# Study Questions: A Nanobody Against an AA1-like Protein

The target is the AA1-like domain-containing protein from Penicillium.

Target sequence: MKFSLPFCLALVTYITPALADGVAADVNIRYVDGEDEQISIFSDTGCYDTVNPTTSVRSIDVSQVDDRPKCIFYTDPGCKGDDWTIEVPKNSETGTKTQRFSRSFIVASLECFKAE

Starting nanobody, the first parent sequence, numbered in order from its first residue: QVQLQESGGGLVQAGGSLRLSCAASGRTSSILSMGWFRQAPGKEREFVAAINWRGGDTKYVDSVKGRFTISRDNSKNTVYLEMNSLKPEDTAVYYCGAGRRWITGKRFDKLYDYWGQGTQVTVSS

Structure prediction before any mutation:
């Protein structure tokens, strides 16, 4: 009985995450060459591989669209390698968190979650 | 994930006009760029125009600036291409494209993740 219920609970959990609204964040990656990569991230996006993984990043904006976001940025594709987190704070006046970088930083992938 | 359906192609005389439409369905909430590519027989695919779904910024290849206008209807998940002053060189299959990113500047080749089946535009001299 308990063994059967874990499978049923797994099916409910599986269906619920697949149908639930995701985190919606707008991410703007500003590169040292003056170009921007703007991305809308939702829960069904999963890991997003950037299109400019070899150009150094000058700054990143993470902006709340719906739920308050937390985004993790990675040095390798597929959300692997070294990472850095940017989270929009609870008391944000603008709903945007900007992270600036004083040294070379490469972003090859990112993913976003509901903060908390 | 995203399906795109083009319409509005056809045969038109040089100097004429056409309006292409592209309706998106499926997981459209992730779209940040929509627009058009074209491919003439024996040629590589060419970027035509794109619109930023959130900000409304637009991009055009130089050969169509002033003649083509891209626009959107948020309520219908639809992008339009108004093509005026058509030339025989505009003859191609026009593909709608959609993607999850917008890249500023002159980088047109990485905007789209999805595209449709295409609609034929033929401009007779």

All structures and binding effects described here are computed; none has been measured.

1. Problem: The replacement is N52T, in the binder's CDR2. In the parent sequence, N52 only grazes Q38, on a strand of the target. What happens when threonine takes its place? Solution: The variant is expected to be a much weaker binder, so N52 stays. No reliable pose emerges for T52, and so slight a contact with the target's Q38 does not explain so large an effect. The cause remains open.

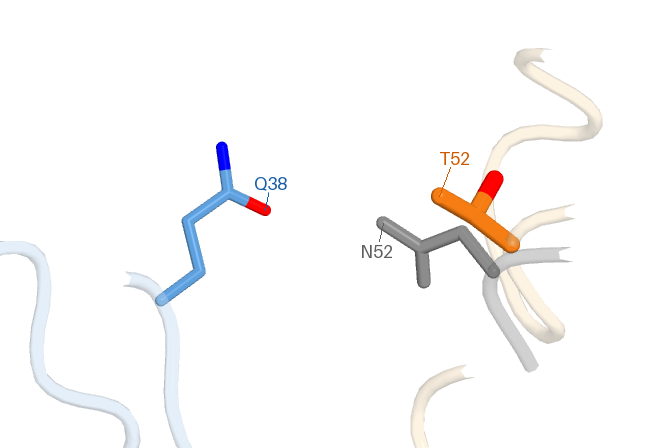
Close-up of N52T with the target's Q38; the old side chain is gray, the new one orange and the target blue. Throughout, dashed lines are the polar contacts of just the one model drawn; the text goes by what most predictions agree on, which may be fewer bonds.

2. Problem: In CDR3, W102 pairs backbone to backbone with the target's Q38 and also rests its side chain against that residue. The replacement is W102Y, one aromatic for another. How does binding respond? Solution: Hardly at all: the variant is expected to be neither a stronger nor a weaker binder, and the parent sequence is kept. Y102 retains the backbone pairing with Q38 but not the side-chain packing. The retained pairing may be what matters more here.

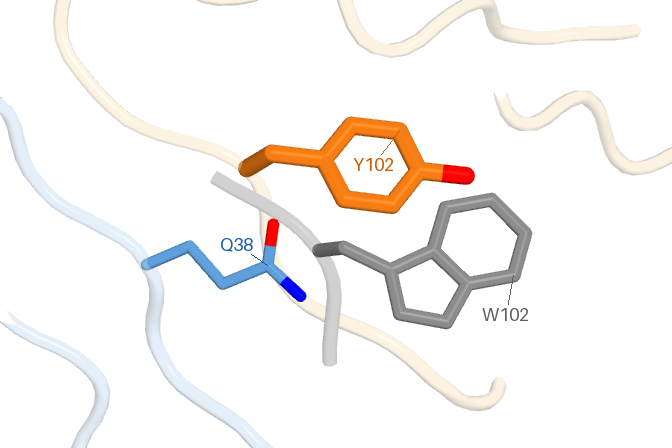
Close-up of W102Y with the target's Q38.

3. Problem: S30 sits in CDR1 and packs against F42 on a target strand. The replacement S30A removes its hydroxyl group. Does the binder miss it? Solution: Apparently not. Expected binding is about the same, and S30 remains in the parent sequence. A30 still packs against F42, and the binder's R27 now does so too. Since the serine makes no hydrogen bond to the target in the model, losing the hydroxyl probably costs little.

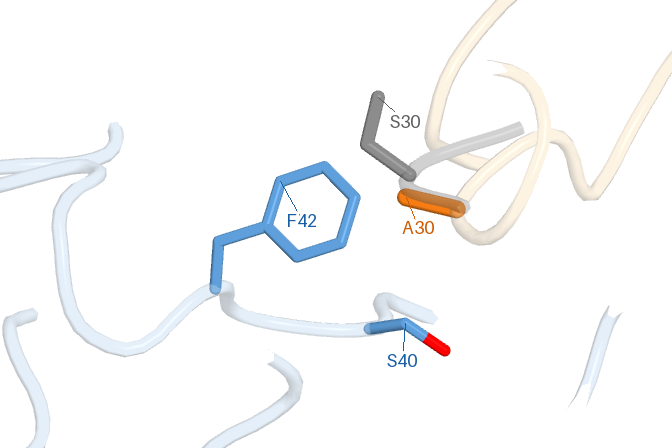
Close-up of S30A with the target's S40 and F42.

4. Problem: Next door in CDR1, S29 just brushes the target's F42. The replacement is S29I, which swaps a small polar side chain for a larger greasy one. What follows? Solution: This variant is expected to be a weaker binder and is not carried forward. The binder shifts on the target, and I29 itself finds no lasting contact. Binder residues R27, I31 and W53 gain packing on F42, V23 and Q38, but L32 loses I39, R107 loses its salt bridge to E35, and K110 loses V51. Those losses may outweigh the gains.

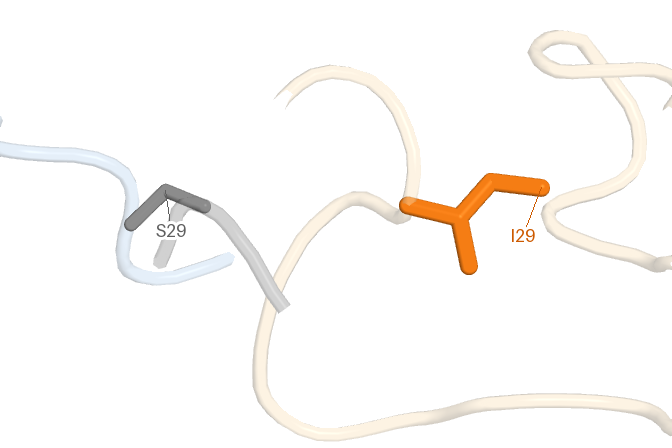
Close-up of S29I, with the old binder laid onto the new pose; no target residue is close enough to be drawn.

5. Problem: Three replacements arrive together: L32F in CDR1, and T104A and R107Y in CDR3. In the parent sequence, L32 packs on the target's Q38 and I39. T104 pairs with D36 through its backbone and bonds to D36's backbone through its side chain. R107 forms salt bridges with D33 and E35 and a hydrogen bond to N52. What is the combined effect? Solution: The triple variant is expected to be a much weaker binder, and all three original residues stay. The prediction gives no dependable pose. Losing R107's positive charge beside two acids may contribute, but the three effects cannot be separated.

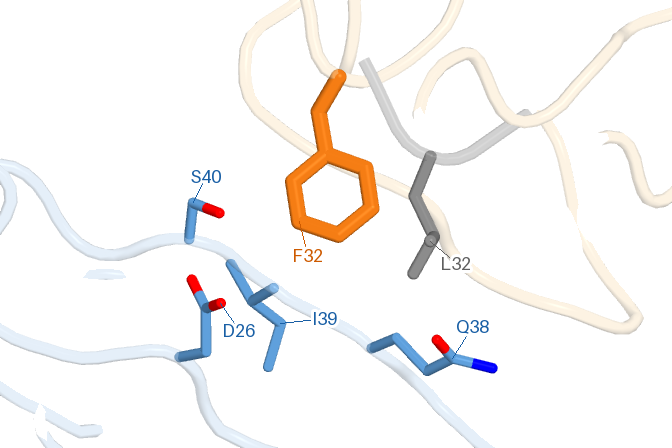
Close-up of L32F with the target's D26, Q38, I39 and S40.

6. Problem: R101, in CDR3, hydrogen-bonds to Y48 and packs on V51, both in a target loop. The replacement is R101H. Can histidine stand in? Solution: It is expected to make a weaker binder, so R101 is retained. H101 has no trustworthy placement in the model, which leaves its new contacts unknown. Its shorter side chain may not reach what arginine reaches.

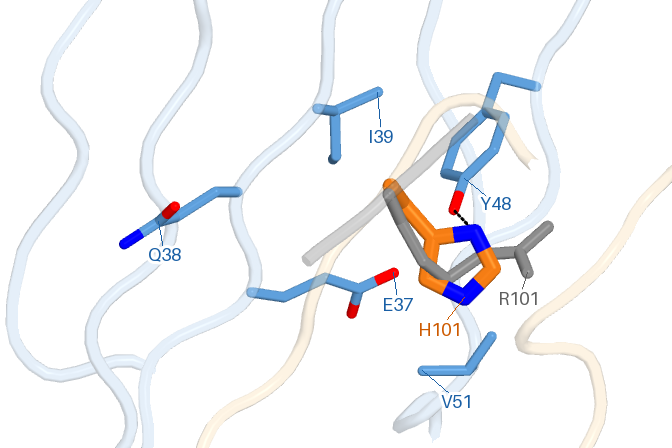
Close-up of R101H with the target's E37, Q38, I39, Y48 and V51.

7. Problem: L32 is tested alone this time, with the replacement L32A. The leucine packs on Q38 and I39 of the target strand. What does trimming it to alanine do? Solution: The variant is expected to be a stronger binder, and L32A enters the parent sequence. A32 makes no lasting contact, yet the binder shifts, and the backbones of K106 and R107 gain hydrogen bonds to the target's E35. These new bonds may compensate for the lost packing, though the contacts do not settle the matter.

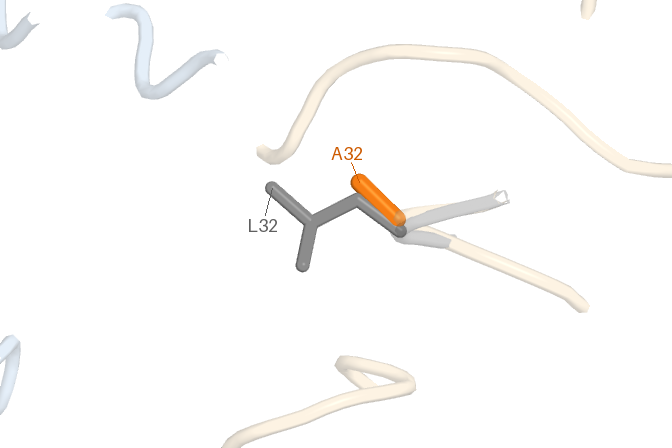
Close-up of L32A, with the old binder laid onto the new pose; no target residue is close enough to be drawn.

8. Problem: With A32 in place, S30 makes only a glancing contact with the target's F42. The replacement S30R puts a long, positively charged side chain there. What changes? Solution: A stronger binder is expected, and S30R joins L32A in the parent sequence. The pose shifts again; R30 packs on F42 and forms a salt bridge with D44, in a target helix. Attraction between opposite charges is a likely reason for the gain.

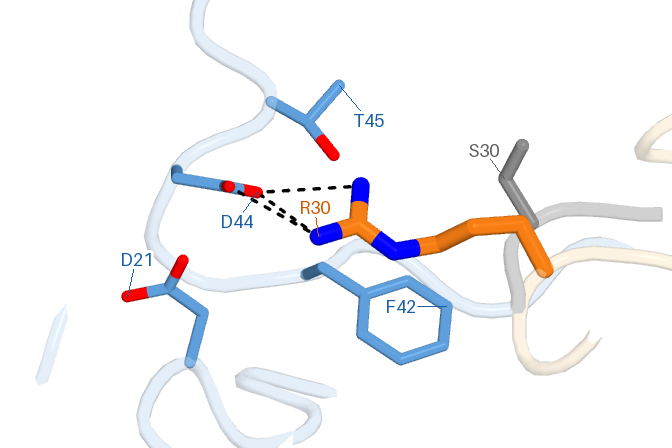
Close-up of S30R with the target's D21, F42, D44 and T45.

9. Problem: R101H returns, now in the parent sequence carrying A32 and R30. R101 still hydrogen-bonds to Y48 and packs on V51. Does the new background alter the answer? Solution: The variant is expected to be a much weaker binder, and R101 stays. This time H101 has a clear position, packing on the target's I39 and V51, but the bond to Y48 is gone and R107 no longer packs on N52. The missing polar contact with Y48 is a plausible cause.

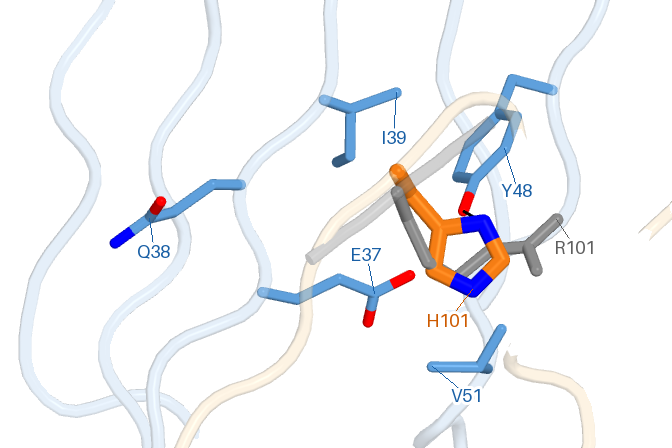
Close-up of R101H in the later parent sequence, with the target's E37, Q38, I39, Y48 and V51.

10. Problem: The same arginine, with the same contacts to Y48 and V51, now meets the replacement R101M. Methionine is long but uncharged. Is length enough? Solution: Evidently not in the prediction: this is expected to be a much weaker binder, and the parent sequence is unchanged. M101 packs on the target's E37, I39 and V51, and binder residues R27 and R30 both gain salt bridges to D21. However, the bond to Y48 disappears, as do R107's salt bridge to D33 and K106's backbone bond to E35. Greasy packing seems a poor substitute for arginine's polar contact.

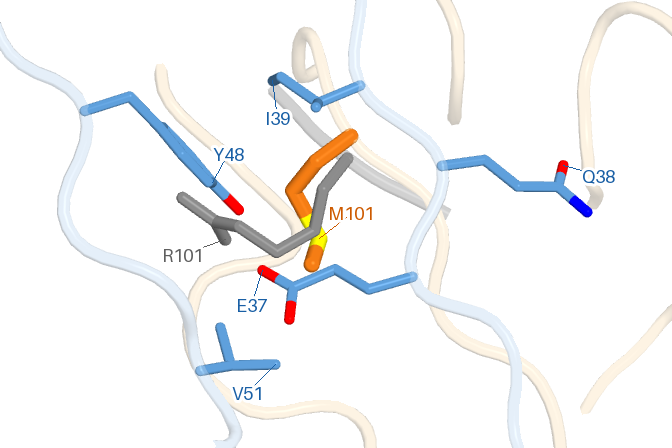
Close-up of R101M with the target's E37, Q38, I39, Y48 and V51.

11. Problem: The replacements are A32L, T104N and D113N. A32 and D113 have no lasting target contact, while T104 pairs with D36 through its backbone and bonds to D36's backbone through its side chain. How does the trio fare? Solution: It is expected to be a much weaker binder, and none of the three is adopted. L32 packs on the target's I39, and N104 keeps the backbone pairing while its side chain bonds to that of D36. R107 loses its salt bridge to D33, which may hurt, but no single replacement can be blamed.

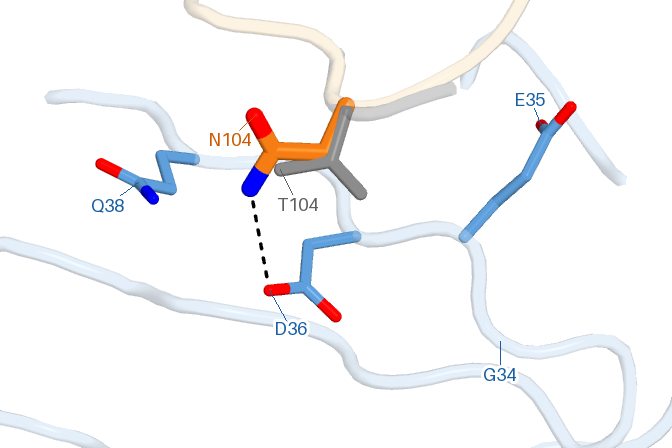
Close-up of T104N with the target's G34, E35, D36 and Q38.

12. Problem: Here the replacements are R54H in CDR2, with G105F and R107V in CDR3. R54 holds D26 by a salt bridge and S40 by a hydrogen bond; G105 skims E35; R107 bridges D33 and E35 and packs on N52. What results? Solution: The variant is expected to be a much weaker binder, so all three residues revert. F105 packs broadly on the target's E35, D36, V51 and N52, but H54 merely skims S40 and V107 touches nothing firmly. The lost salt bridges are a likely factor, although the replacements are not separated.

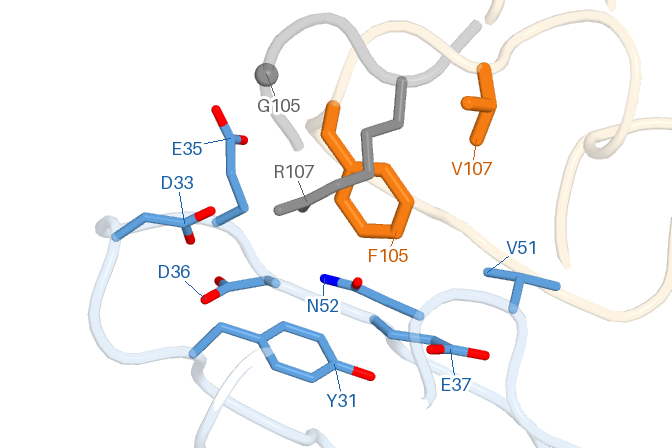
Close-up of G105F and R107V with the target's Y31, D33, E35, D36, E37, V51 and N52.

13. Problem: T104 pairs with the target's D36 by backbone, and its side chain adds a hydrogen bond to D36's backbone. The replacement T104G removes that side chain. Is the backbone enough? Solution: A weaker binder is expected, and T104 stays. G104 still bonds to D36 through its backbone, and R107 gains a bond to the backbone of V51 but loses its salt bridge to D33. The absent side-chain bond at 104 probably matters.

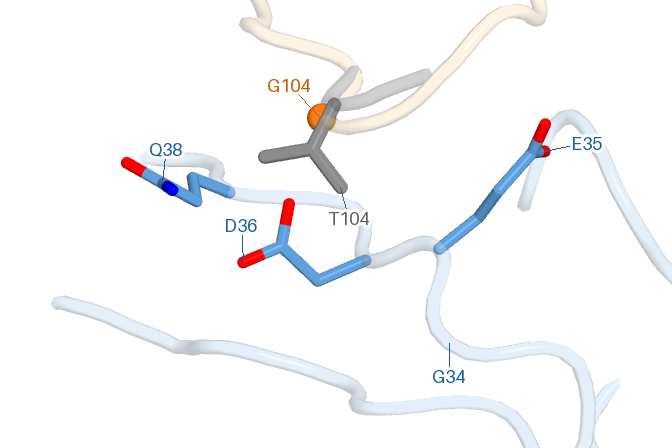
Close-up of T104G with the target's G34, E35, D36 and Q38.

14. Problem: The opposite change at that position is T104Y, replacing a small polar side chain with a large aromatic one. T104's bonds to D36 are as before. Does bulk help? Solution: No; the variant is expected to be a much weaker binder and is set aside. Y104 keeps the backbone pairing and packs on the target's D36 and Q38, but the side-chain bond is lost and W102 no longer packs on Q38. Tyrosine's size may crowd this spot.

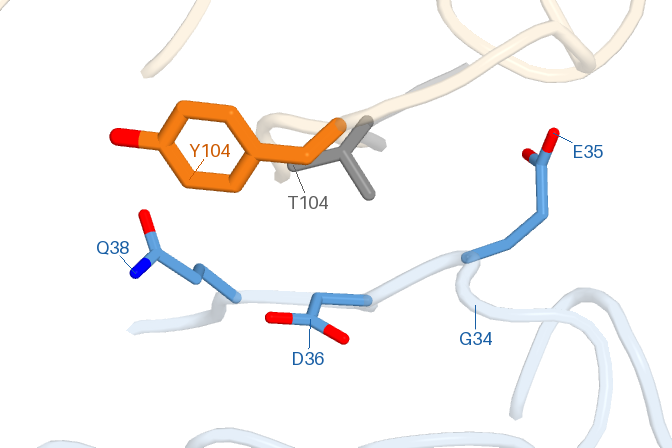
Close-up of T104Y with the target's G34, E35, D36 and Q38.

15. Problem: Three replacements come together: R54N in CDR2, with R100F and K110M in CDR3. R54 contacts D26 and S40, R100 packs on I39, and K110 packs on V51. What is the outcome? Solution: This is expected to be a much weaker binder, and the parent sequence is retained. No firm pose is predicted. Three positive charges vanish near an acidic target surface, which may be harmful, but the individual shares are unknown.

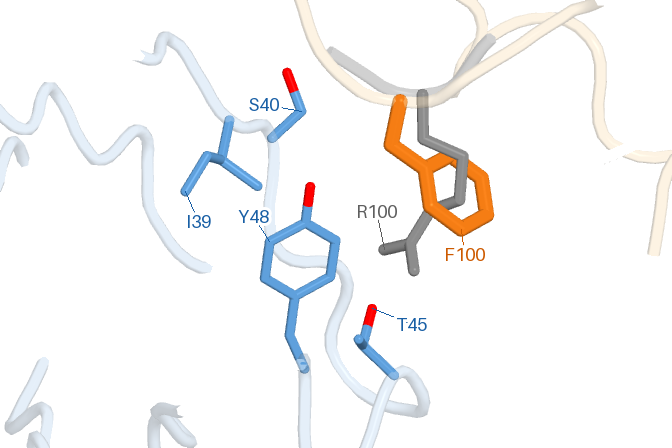
Close-up of R100F with the target's I39, S40, T45 and Y48.

16. Problem: R107 is now changed alone, by R107P. The arginine forms salt bridges with D33 and E35 and packs on E35 and N52. Can the binder do without it? Solution: The variant is expected to be a much weaker binder, so R107 remains. P107 has no dependable position in the model. Proline cannot supply the positive charge that faces the two target acids, a likely part of the cost.

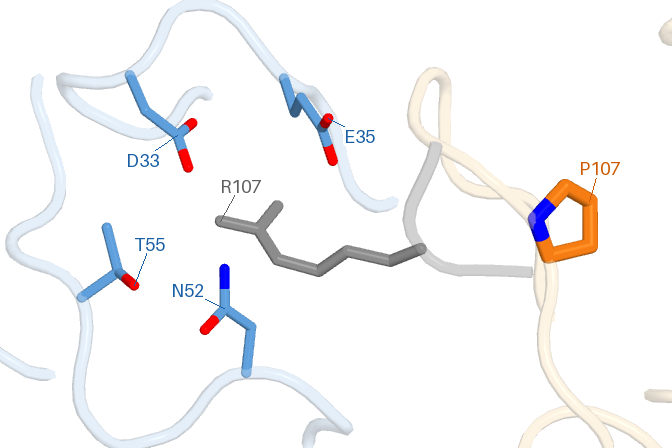
Close-up of R107P, laid onto the earlier design's pose, with the target's D33, E35, N52 and T55.

17. Problem: The replacements are A32L, R100H and T104N. A32 lacks a lasting contact, R100 packs on I39, and T104 makes its usual backbone and side-chain bonds to D36. What does this combination do? Solution: It is expected to be a stronger binder, and all three replacements enter the parent sequence. The pose shifts: L32 packs on the target's Q38, I39 and S40; H100 pairs with S40's backbone and packs on I41 and Y48; N104 bonds to D36 by backbone and side chain. R30 trades D44 for a salt bridge with D26, and R107 loses its packing on E35. The added bonds at S40 may help, but credit belongs to the set.

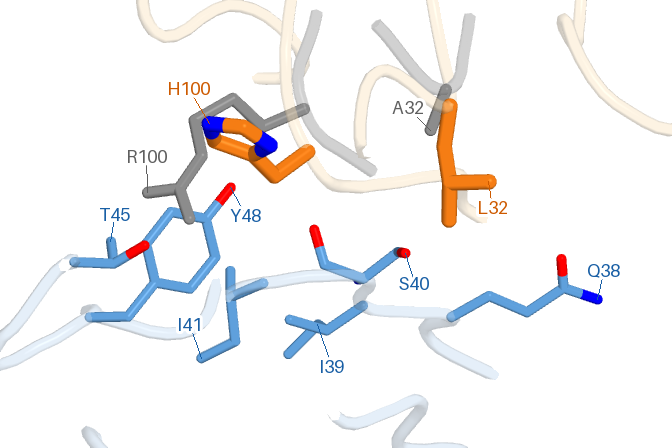
Close-up of R100H and A32L with the target's Q38, I39, S40, I41, T45 and Y48.

The last variant is the best overall and is expected to be a much stronger binder than the starting nanobody. It differs from the start by S30R, R100H and T104N; position 32 is leucine again.

Final sequence: QVQLQESGGGLVQAGGSLRLSCAASGRTSRILSMGWFRQAPGKEREFVAAINWRGGDTKYVDSVKGRFTISRDNSKNTVYLEMNSLKPEDTAVYYCGAGHRWINGKRFDKLYDYWGQGTQVTVSS

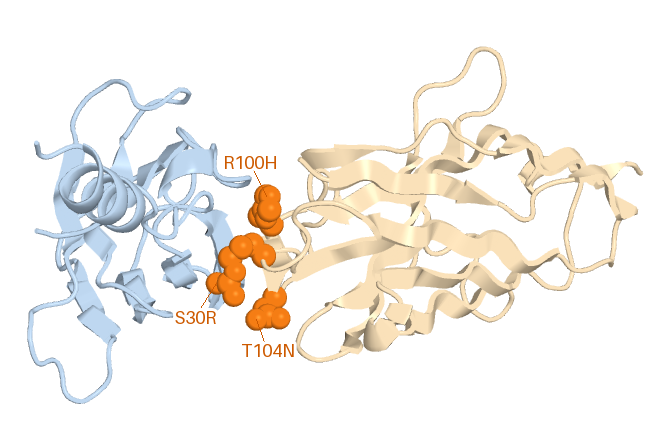
The whole final complex, with the target pale blue, the binder pale orange and the side chains that differ from the start shown as orange spheres.

What does this target want from a binder? The predictions favor a CDR3 that pairs with the target strand through its backbone, at D36, Q38 and, in the final design, S40. At 104, they favor a small polar side chain that can also bond to D36: threonine serves, and asparagine works in the final combination, while glycine and tyrosine are both predicted to be worse. At 102, either tryptophan or tyrosine appears acceptable.

They also favor positive charge facing the target's acids. R30 is the clearest case, and in the final model R27 and R54 also hold acidic residues, though R27 was never varied and R54 only alongside other changes. R101 should stay: histidine and methionine both look worse, and arginine reaches Y48 and, finally, E37. R107 looks costly to replace, even though the final model shows no firm contact for it.

Some positions depend on their surroundings. Alanine at 32 helps in one background, yet leucine returns in the best design. H100 is promising but untested alone. A32L and T104N appear in both a poor trio and a good one, so the difference lies with D113N, R100H or both; keeping D113, which bonds to Y48 in the final model, is the cautious choice. The predictions advise against N52T and S29I, and against giving up charged contacts for greasy bulk.